Designing a nanobody against a Spirosomataceae response regulatory domain

The target is a response regulatory domain-containing protein from Spirosomataceae, and the sequence shown may be just one domain of it.

Target sequence: MKRVLIIDDEEDICILLQRYLSKNSMDVSYENTLTDGLTAIKRTKPDVVLLDNNLPDGLGINHINSIKTQFPEIKVYMISAYSSLQNEATQNGADRFIPKPFELSTIVNLIK

Starting nanobody: EVQLVESGGGLVQAGGSLRLSCVASGIPLDDLVLAWYRQPPGNERDWVATIYEDVSIKADSVKGRFTVSRDNAKNTLYLQMNSLEPEDTATYYCWDDDRKIWGQGTLVTVSS

Predicted structure:
Amino acid sequence: MKRVLIIDDEEDICILLQRYLSKNSMDVSYENTLTDGLTAIKRTKPDVVLLDNNLPDGLGINHINSIKTQFPEIKVYMISAYSSLQNEATQNGADRFIPKPFELSTIVNLIK
Amino acid sequence: EVQLVESGGGLVQAGGSLRLSCVASGIPLDDLVLAWYRQPPGNERDWVATIYEDVSIKADSVKGRFTVSRDNAKNTLYLQMNSLEPEDTATYYCWDDDRKIWGQGTLVTVSS
């Protein structure tokens, strides 16, 4: 069972993703801030992190490299409405870039 | 076979309201990821909203004005559109994300 952490300040997105991914046999939690998300990464060491960029306390893209350096086994998928960030996210070590809006079935297929 | 049939479109004055319906046949709605898209004249389809169970997410352009809901007894997805603007003029489609099925569309025209 894949363990997924969502880091996104939009509560409705987190709840919708958590419910759908859980129905697809994943163990899903979420945090609404970058600080809480980074703490949860260290505490739980999920298999996959779905990381939004625009968070109330910082930019997710600035933390991809440190997550991958400290936890190279964790997959980091960046989610953003700004497709212009794709190259920088990849250079910082993101395993995937997922544009908003996204299809839920596509996210399931990427994680399985 | 699963079919999606939209209705409720029409001509409305700016500032007005419409409620669109999408009736599904062949499957209960409560397990489906469903969405509304719209296609303005001469443009590509744009995402409007997605719903799974009782949780929804919406495009920024419609937040606070549109509400998506469903009635499982009637097997119907709804889009309540308030404070309509001429920019909302489009053909509106419902979408089944699990089966990749489009409805036929219903035209909404918002006059100034």

Numbering runs sequentially along each chain, without an antibody scheme. The site on the target spans a helical face (D12, I13, I15, L16, R19, Y20, K23), loop residues E10 and K100 to E103, and the adjoining helical L104 and S105. Every structure and outcome here comes from computation, and nothing is measured in an assay. Edits are always in the nanobody, and each mutant is made from, and compared with, the best design so far.

1. In the model, do D54→Q and V55→K tighten or loosen the complex? They loosen it, so the starting design stays. In CDR2, Q54 gives up the salt bridge to target R19, while K55 leaves R19 and pairs with target D12. The new charge pair apparently does not repay what is lost.

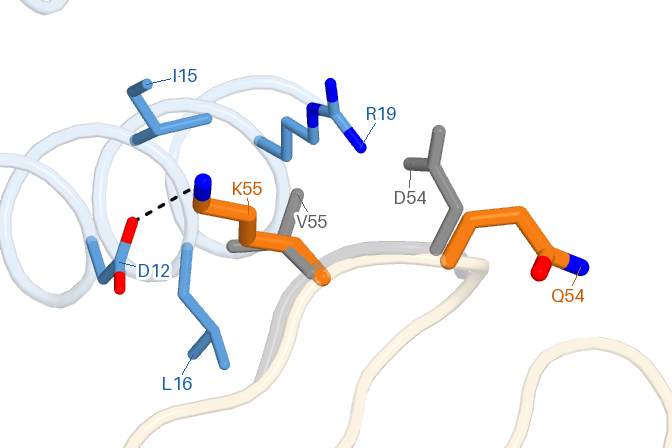
V55→K and D54→Q beside target D12, I15, L16 and R19, with old side chains gray, new ones orange and target residues blue. Only one of the repeated predictions is pictured each time, with dashes for its possible hydrogen bonds; the text counts only contacts that most of the models share.

2. Do Y52→R, V55→D and S56→H give the target a stronger partner? No, a far weaker one is predicted. The model cannot place this mutant reliably, so its contacts are unknown. Y52 and V55 previously covered target L16 and its neighbours, a largely nonpolar patch that probably suits charges poorly.

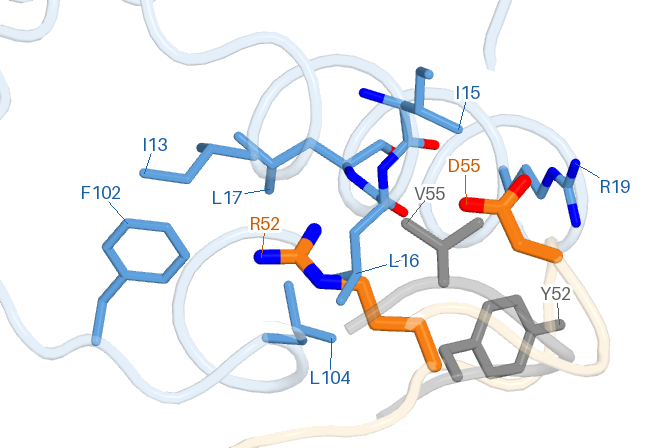
Y52→R and V55→D laid onto the earlier pose, near target I15, L16 and R19.

3. What is expected of D31→H, Y52→S and S56→T? Binding is likely much impaired, with no dependable pose. The edits remove the acid in CDR1 that paired with target K23 and the ring that lay across target L16, R19 and Y20. Serine is probably too small to replace that ring.

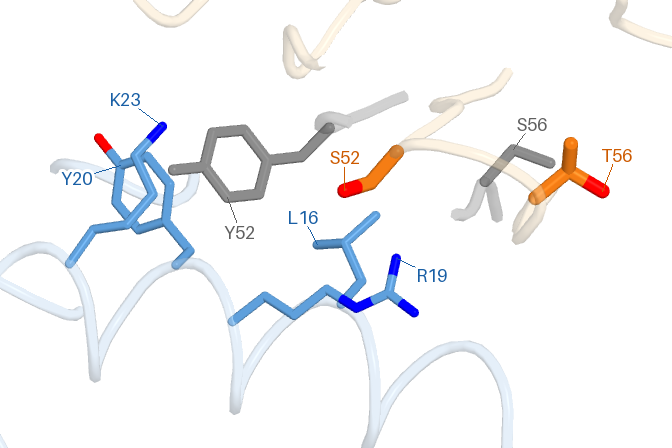
Y52→S and S56→T near target L16, R19, Y20 and K23.

4. Is predicted binding impaired by P28→T, V33→A and K58→Y? Not at all; it is enhanced, and all three edits carry forward. Only position 33, in CDR1, touches the target steadily: alanine keeps Y20 but releases L104. The nanobody's D97 gains contact with target L104 and a backbone hydrogen bond to S105, although framework K63 loses its salt bridge to target E10. A smaller residue may let CDR3 settle closer, but no edit is tested alone.

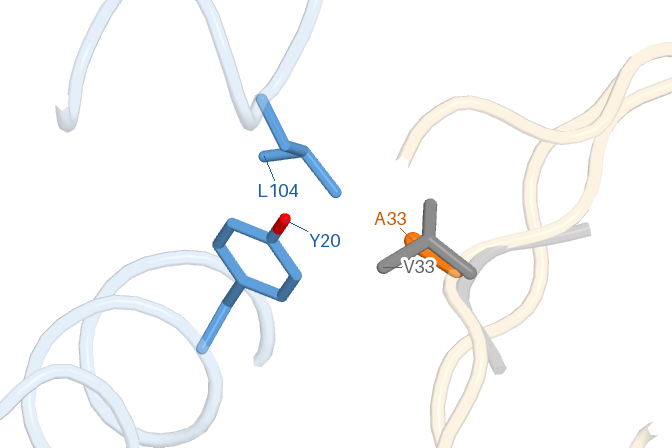
V33→A beside target Y20 and L104.

5. Do D30→E, Y52→F and S56→A compromise recognition of the target? No, modelled recognition improves, and this becomes the best design so far. Lacking the hydroxyl, the ring at 52 still rests against target R19 and Y20 but trades L16 for K23. E30 makes no lasting contact and A56 only grazes target D12, so the source of the gain is uncertain.

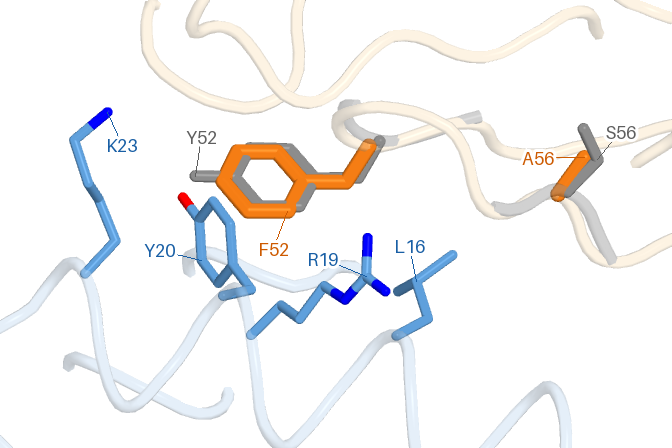
Y52→F and S56→A near target L16, R19, Y20 and K23.

6. Do D54→E, V55→Y and D97→N tighten or loosen the modelled complex? They loosen it. E54 keeps its charge but loses target R19, while Y55 covers the same residues as valine. In CDR3, N97 gains a hydrogen bond to target Y20 but keeps only part of aspartate's network with L104 and S105. The nanobody's K100 also lets go of S105.

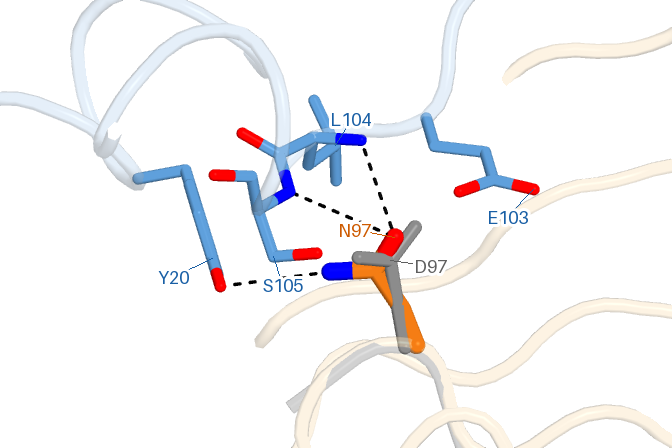
D97→N among target Y20, E103, L104 and S105.

7. Would E53→Y and D97→Y make a stronger partner? No, the prediction is a much weaker one. Y53 forfeits the salt bridge to target R19. Y97 leans against target E103 and L104 without aspartate's hydrogen bonds, and the nanobody's K100 loses E103 and S105. A new salt bridge from D98 to target K23 seems too little compensation.

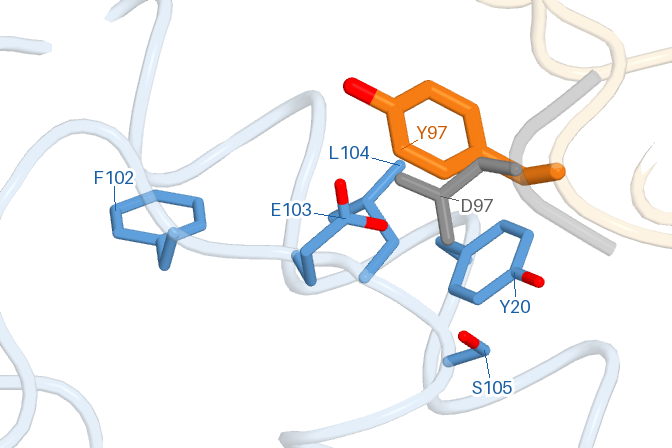
D97→Y near target Y20 and F102 to S105.

8. How should A33→L, T50→M and I57→M affect binding? It is likely to be greatly impaired. L33 reaches target L104, M50 presses against L16, P101 and L104, and M57 keeps isoleucine's partners. These added contacts do not explain the loss, though crowding around L104 is possible.

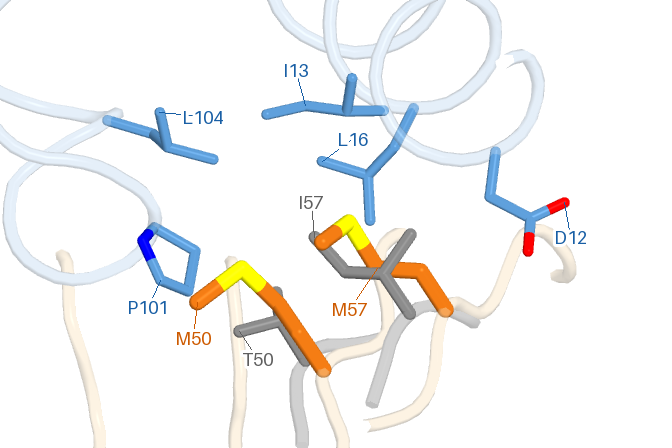
I57→M and T50→M near target D12, I13, L16, P101 and L104.

9. Is binding impaired by A56→G and K100→H? No, it is predicted to be preserved, though neither edit is kept. Position 56 still only skims target D12. Histidine replaces lysine's salt bridge to target E103 with a hydrogen bond and retains S105, suggesting that a polar partner suffices here.

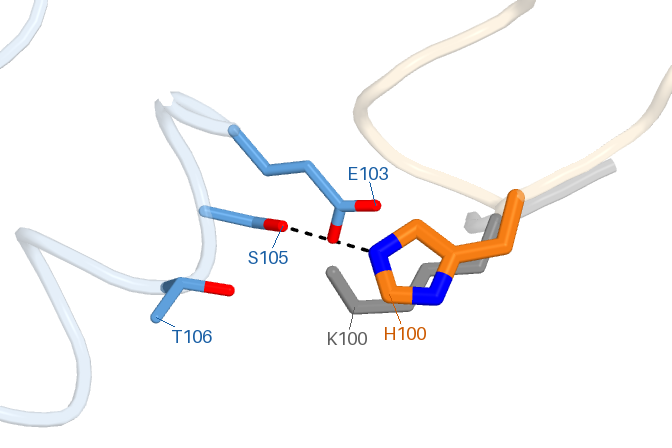
The nanobody's K100→H beside target E103, S105 and T106.

10. Do I57→R and D97→Q compromise recognition? Yes, severely, according to the model. R57 forms salt bridges with target E10 and D12 but also approaches the like charge of target K100. The longer Q97 loses part of the hydrogen bonding to target S105. Either cost could outweigh the new charge pairs.

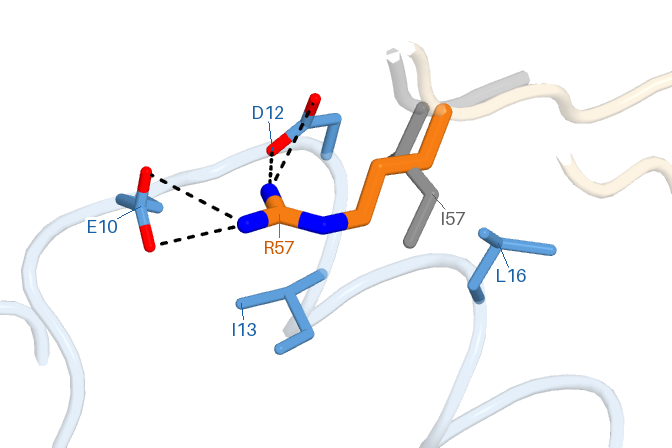
I57→R near target E10, D12, I13 and L16.

11. In the model, do F52→Y, A56→S and R99→N tighten or loosen the complex? Neither; it is about unchanged, and the best design so far stands. Y52 keeps target R19 and Y20 but drops K23, S56 remains peripheral, and position 99 has no steady partner. Either ring seems acceptable at 52, which cautions against crediting phenylalanine for the earlier gain.

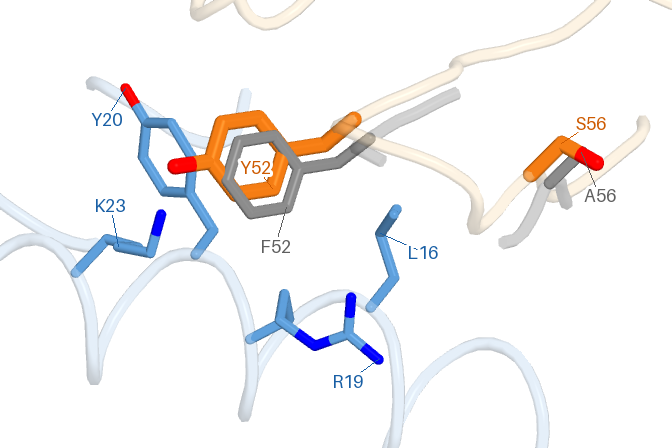
F52→Y and A56→S near target L16, R19, Y20 and K23.

12. Do I51→P and D97→H offer the target a stronger partner? No, a far weaker one is expected, and the model finds no convincing pose. I51 only brushed target L16, but proline may distort the backbone leading into CDR2. Histidine also removes the carboxylate that held target L104 and S105.

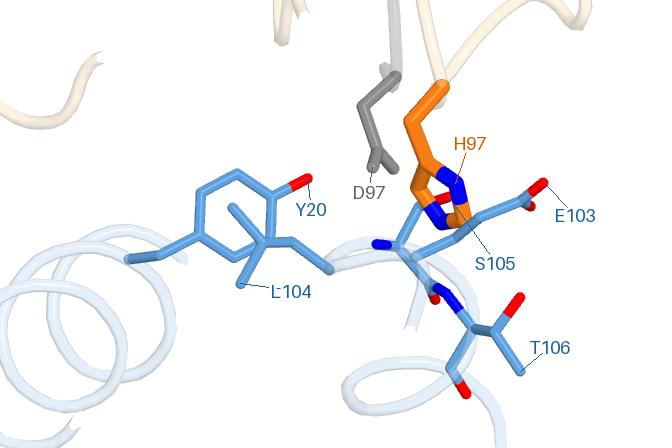
D97→H laid onto the earlier pose, near target Y20 and E103 to T106.

13. What is the outlook for I51→V, D97→Y and D98→N? Binding is likely far poorer. V51 falls out of contact, and N98 loses the hydrogen bond to target Y20. As before, Y97 makes no hydrogen bonds and the nanobody's K100 separates from target E103 and S105. The repetition suggests that a bulky ring at 97 disrupts its neighbours too.

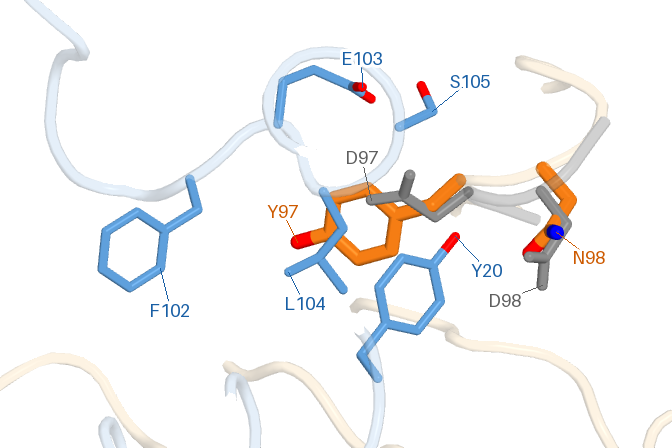
D97→Y and D98→N near target Y20 and F102 to S105.

14. Is binding impaired by D54→W and I57→W? On the contrary, it is predicted to be enhanced, and both edits are kept. W54 lies against target R19 in place of a salt bridge, an arrangement that often suits arginine and aromatic rings. W57 leaves target D12, retains I13 and L16, and extends to K100, P101 and F102. Spanning helix and loop plausibly buries more nonpolar surface, though the two edits are not tested separately.

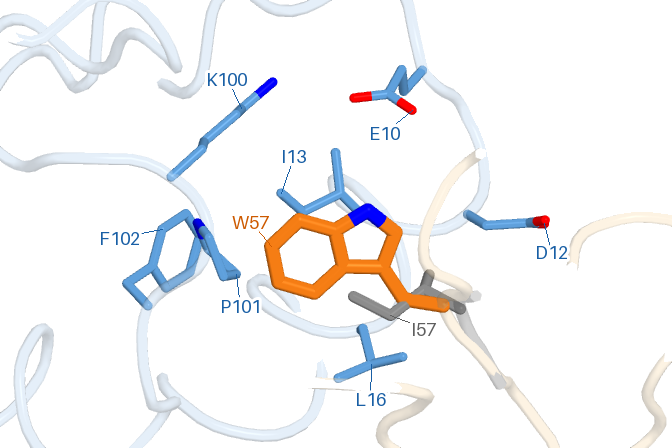
I57→W among target E10, D12, I13, L16 and K100 to F102.

15. Do D31→Y, T50→I and V55→I compromise recognition? Yes, computed recognition falls sharply. Y31 keeps the backbone hydrogen bond to target K23, I50 still meets L104, and I55 trades D12 for R19. Elsewhere, W57 loses target P101 and W95 no longer rests against E103. Extra bulk may shift the fit, but these modest changes leave the size of the drop unexplained.

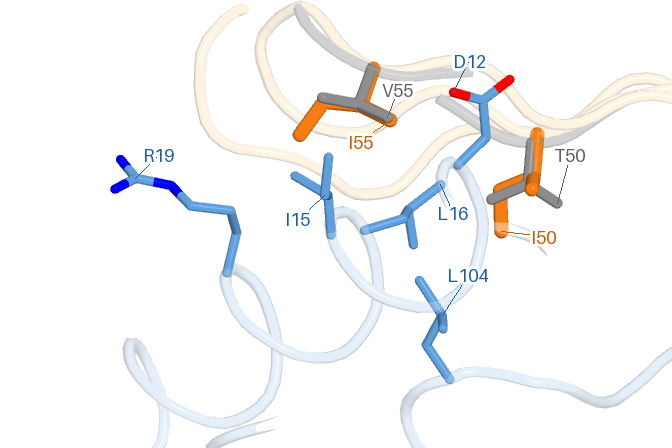
V55→I and T50→I near target D12, I15, L16, R19 and L104.

16. Do A33→G, E53→K and W54→V tighten or loosen the predicted complex? They loosen it greatly, leaving no trustworthy pose. Lysine puts a positive charge where glutamate paired with target R19, so repulsion is plausible. The other edits remove the ring beside R19 and the methyl group against target Y20.

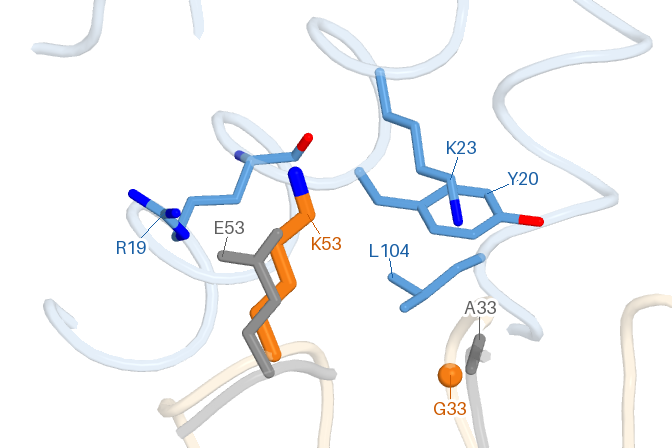
E53→K and A33→G laid onto the earlier pose, near target R19, Y20, K23 and L104.

17. Do A33→M, T50→K and F52→N give the target a stronger partner? No, the model predicts a much weaker one and cannot settle on a placement. Position 52 again loses the ring that covered target L16, R19, Y20 and K23. Long side chains also replace the small ones facing target Y20 and L104, probably adding crowding and a poorly accommodated charge.

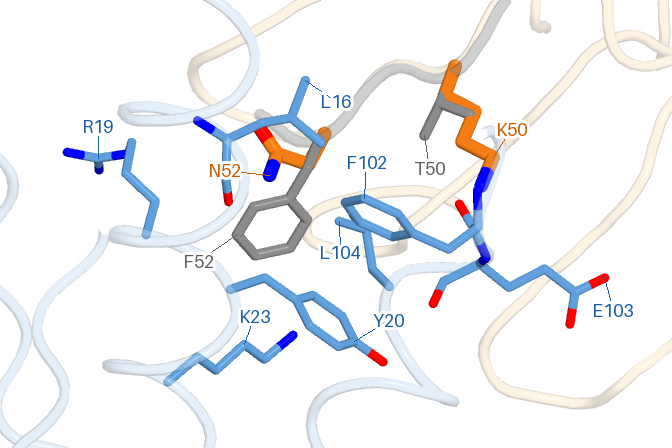
F52→N and T50→K laid onto the earlier pose, near target L16, R19, Y20, K23 and L104.

Which design comes out best overall? Mutant 14, which is predicted to bind far better than the start, with a confidently modelled interface. It carries P28→T, D30→E, V33→A, Y52→F, D54→W, S56→A, I57→W and K58→Y.

Final sequence: EVQLVESGGGLVQAGGSLRLSCVASGITLEDLALAWYRQPPGNERDWVATIFEWVAWYADSVKGRFTVSRDNAKNTLYLQMNSLEPEDTATYYCWDDDRKIWGQGTLVTVSS

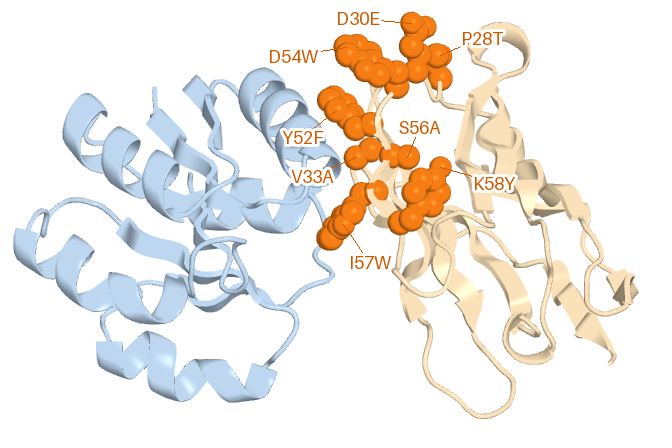
The whole final complex, with the target pale blue, the nanobody pale orange and side chains that differ from the start as orange spheres.

What does this target want from a binder? Because the edits come in groups, preferences at single positions are inferences. Along the target's helical face, the predictions favor an aromatic ring at nanobody position 52, valine at 55, and an acid at 53 with tryptophan at 54 to engage R19. They also favor tryptophan at 57, reaching from target I13 and L16 to the loop around P101.

At target L104 and S105, the predictions favor the short, hydrogen-bonding D97, supported by a polar residue at nanobody position 100 and by D98 facing target Y20. Alanine at 33 and threonine at 50 keep the neighbouring surface compact. The predictions argue against enlarging those two residues, replacing D97, removing the ring at 52 or putting a positive charge opposite target R19.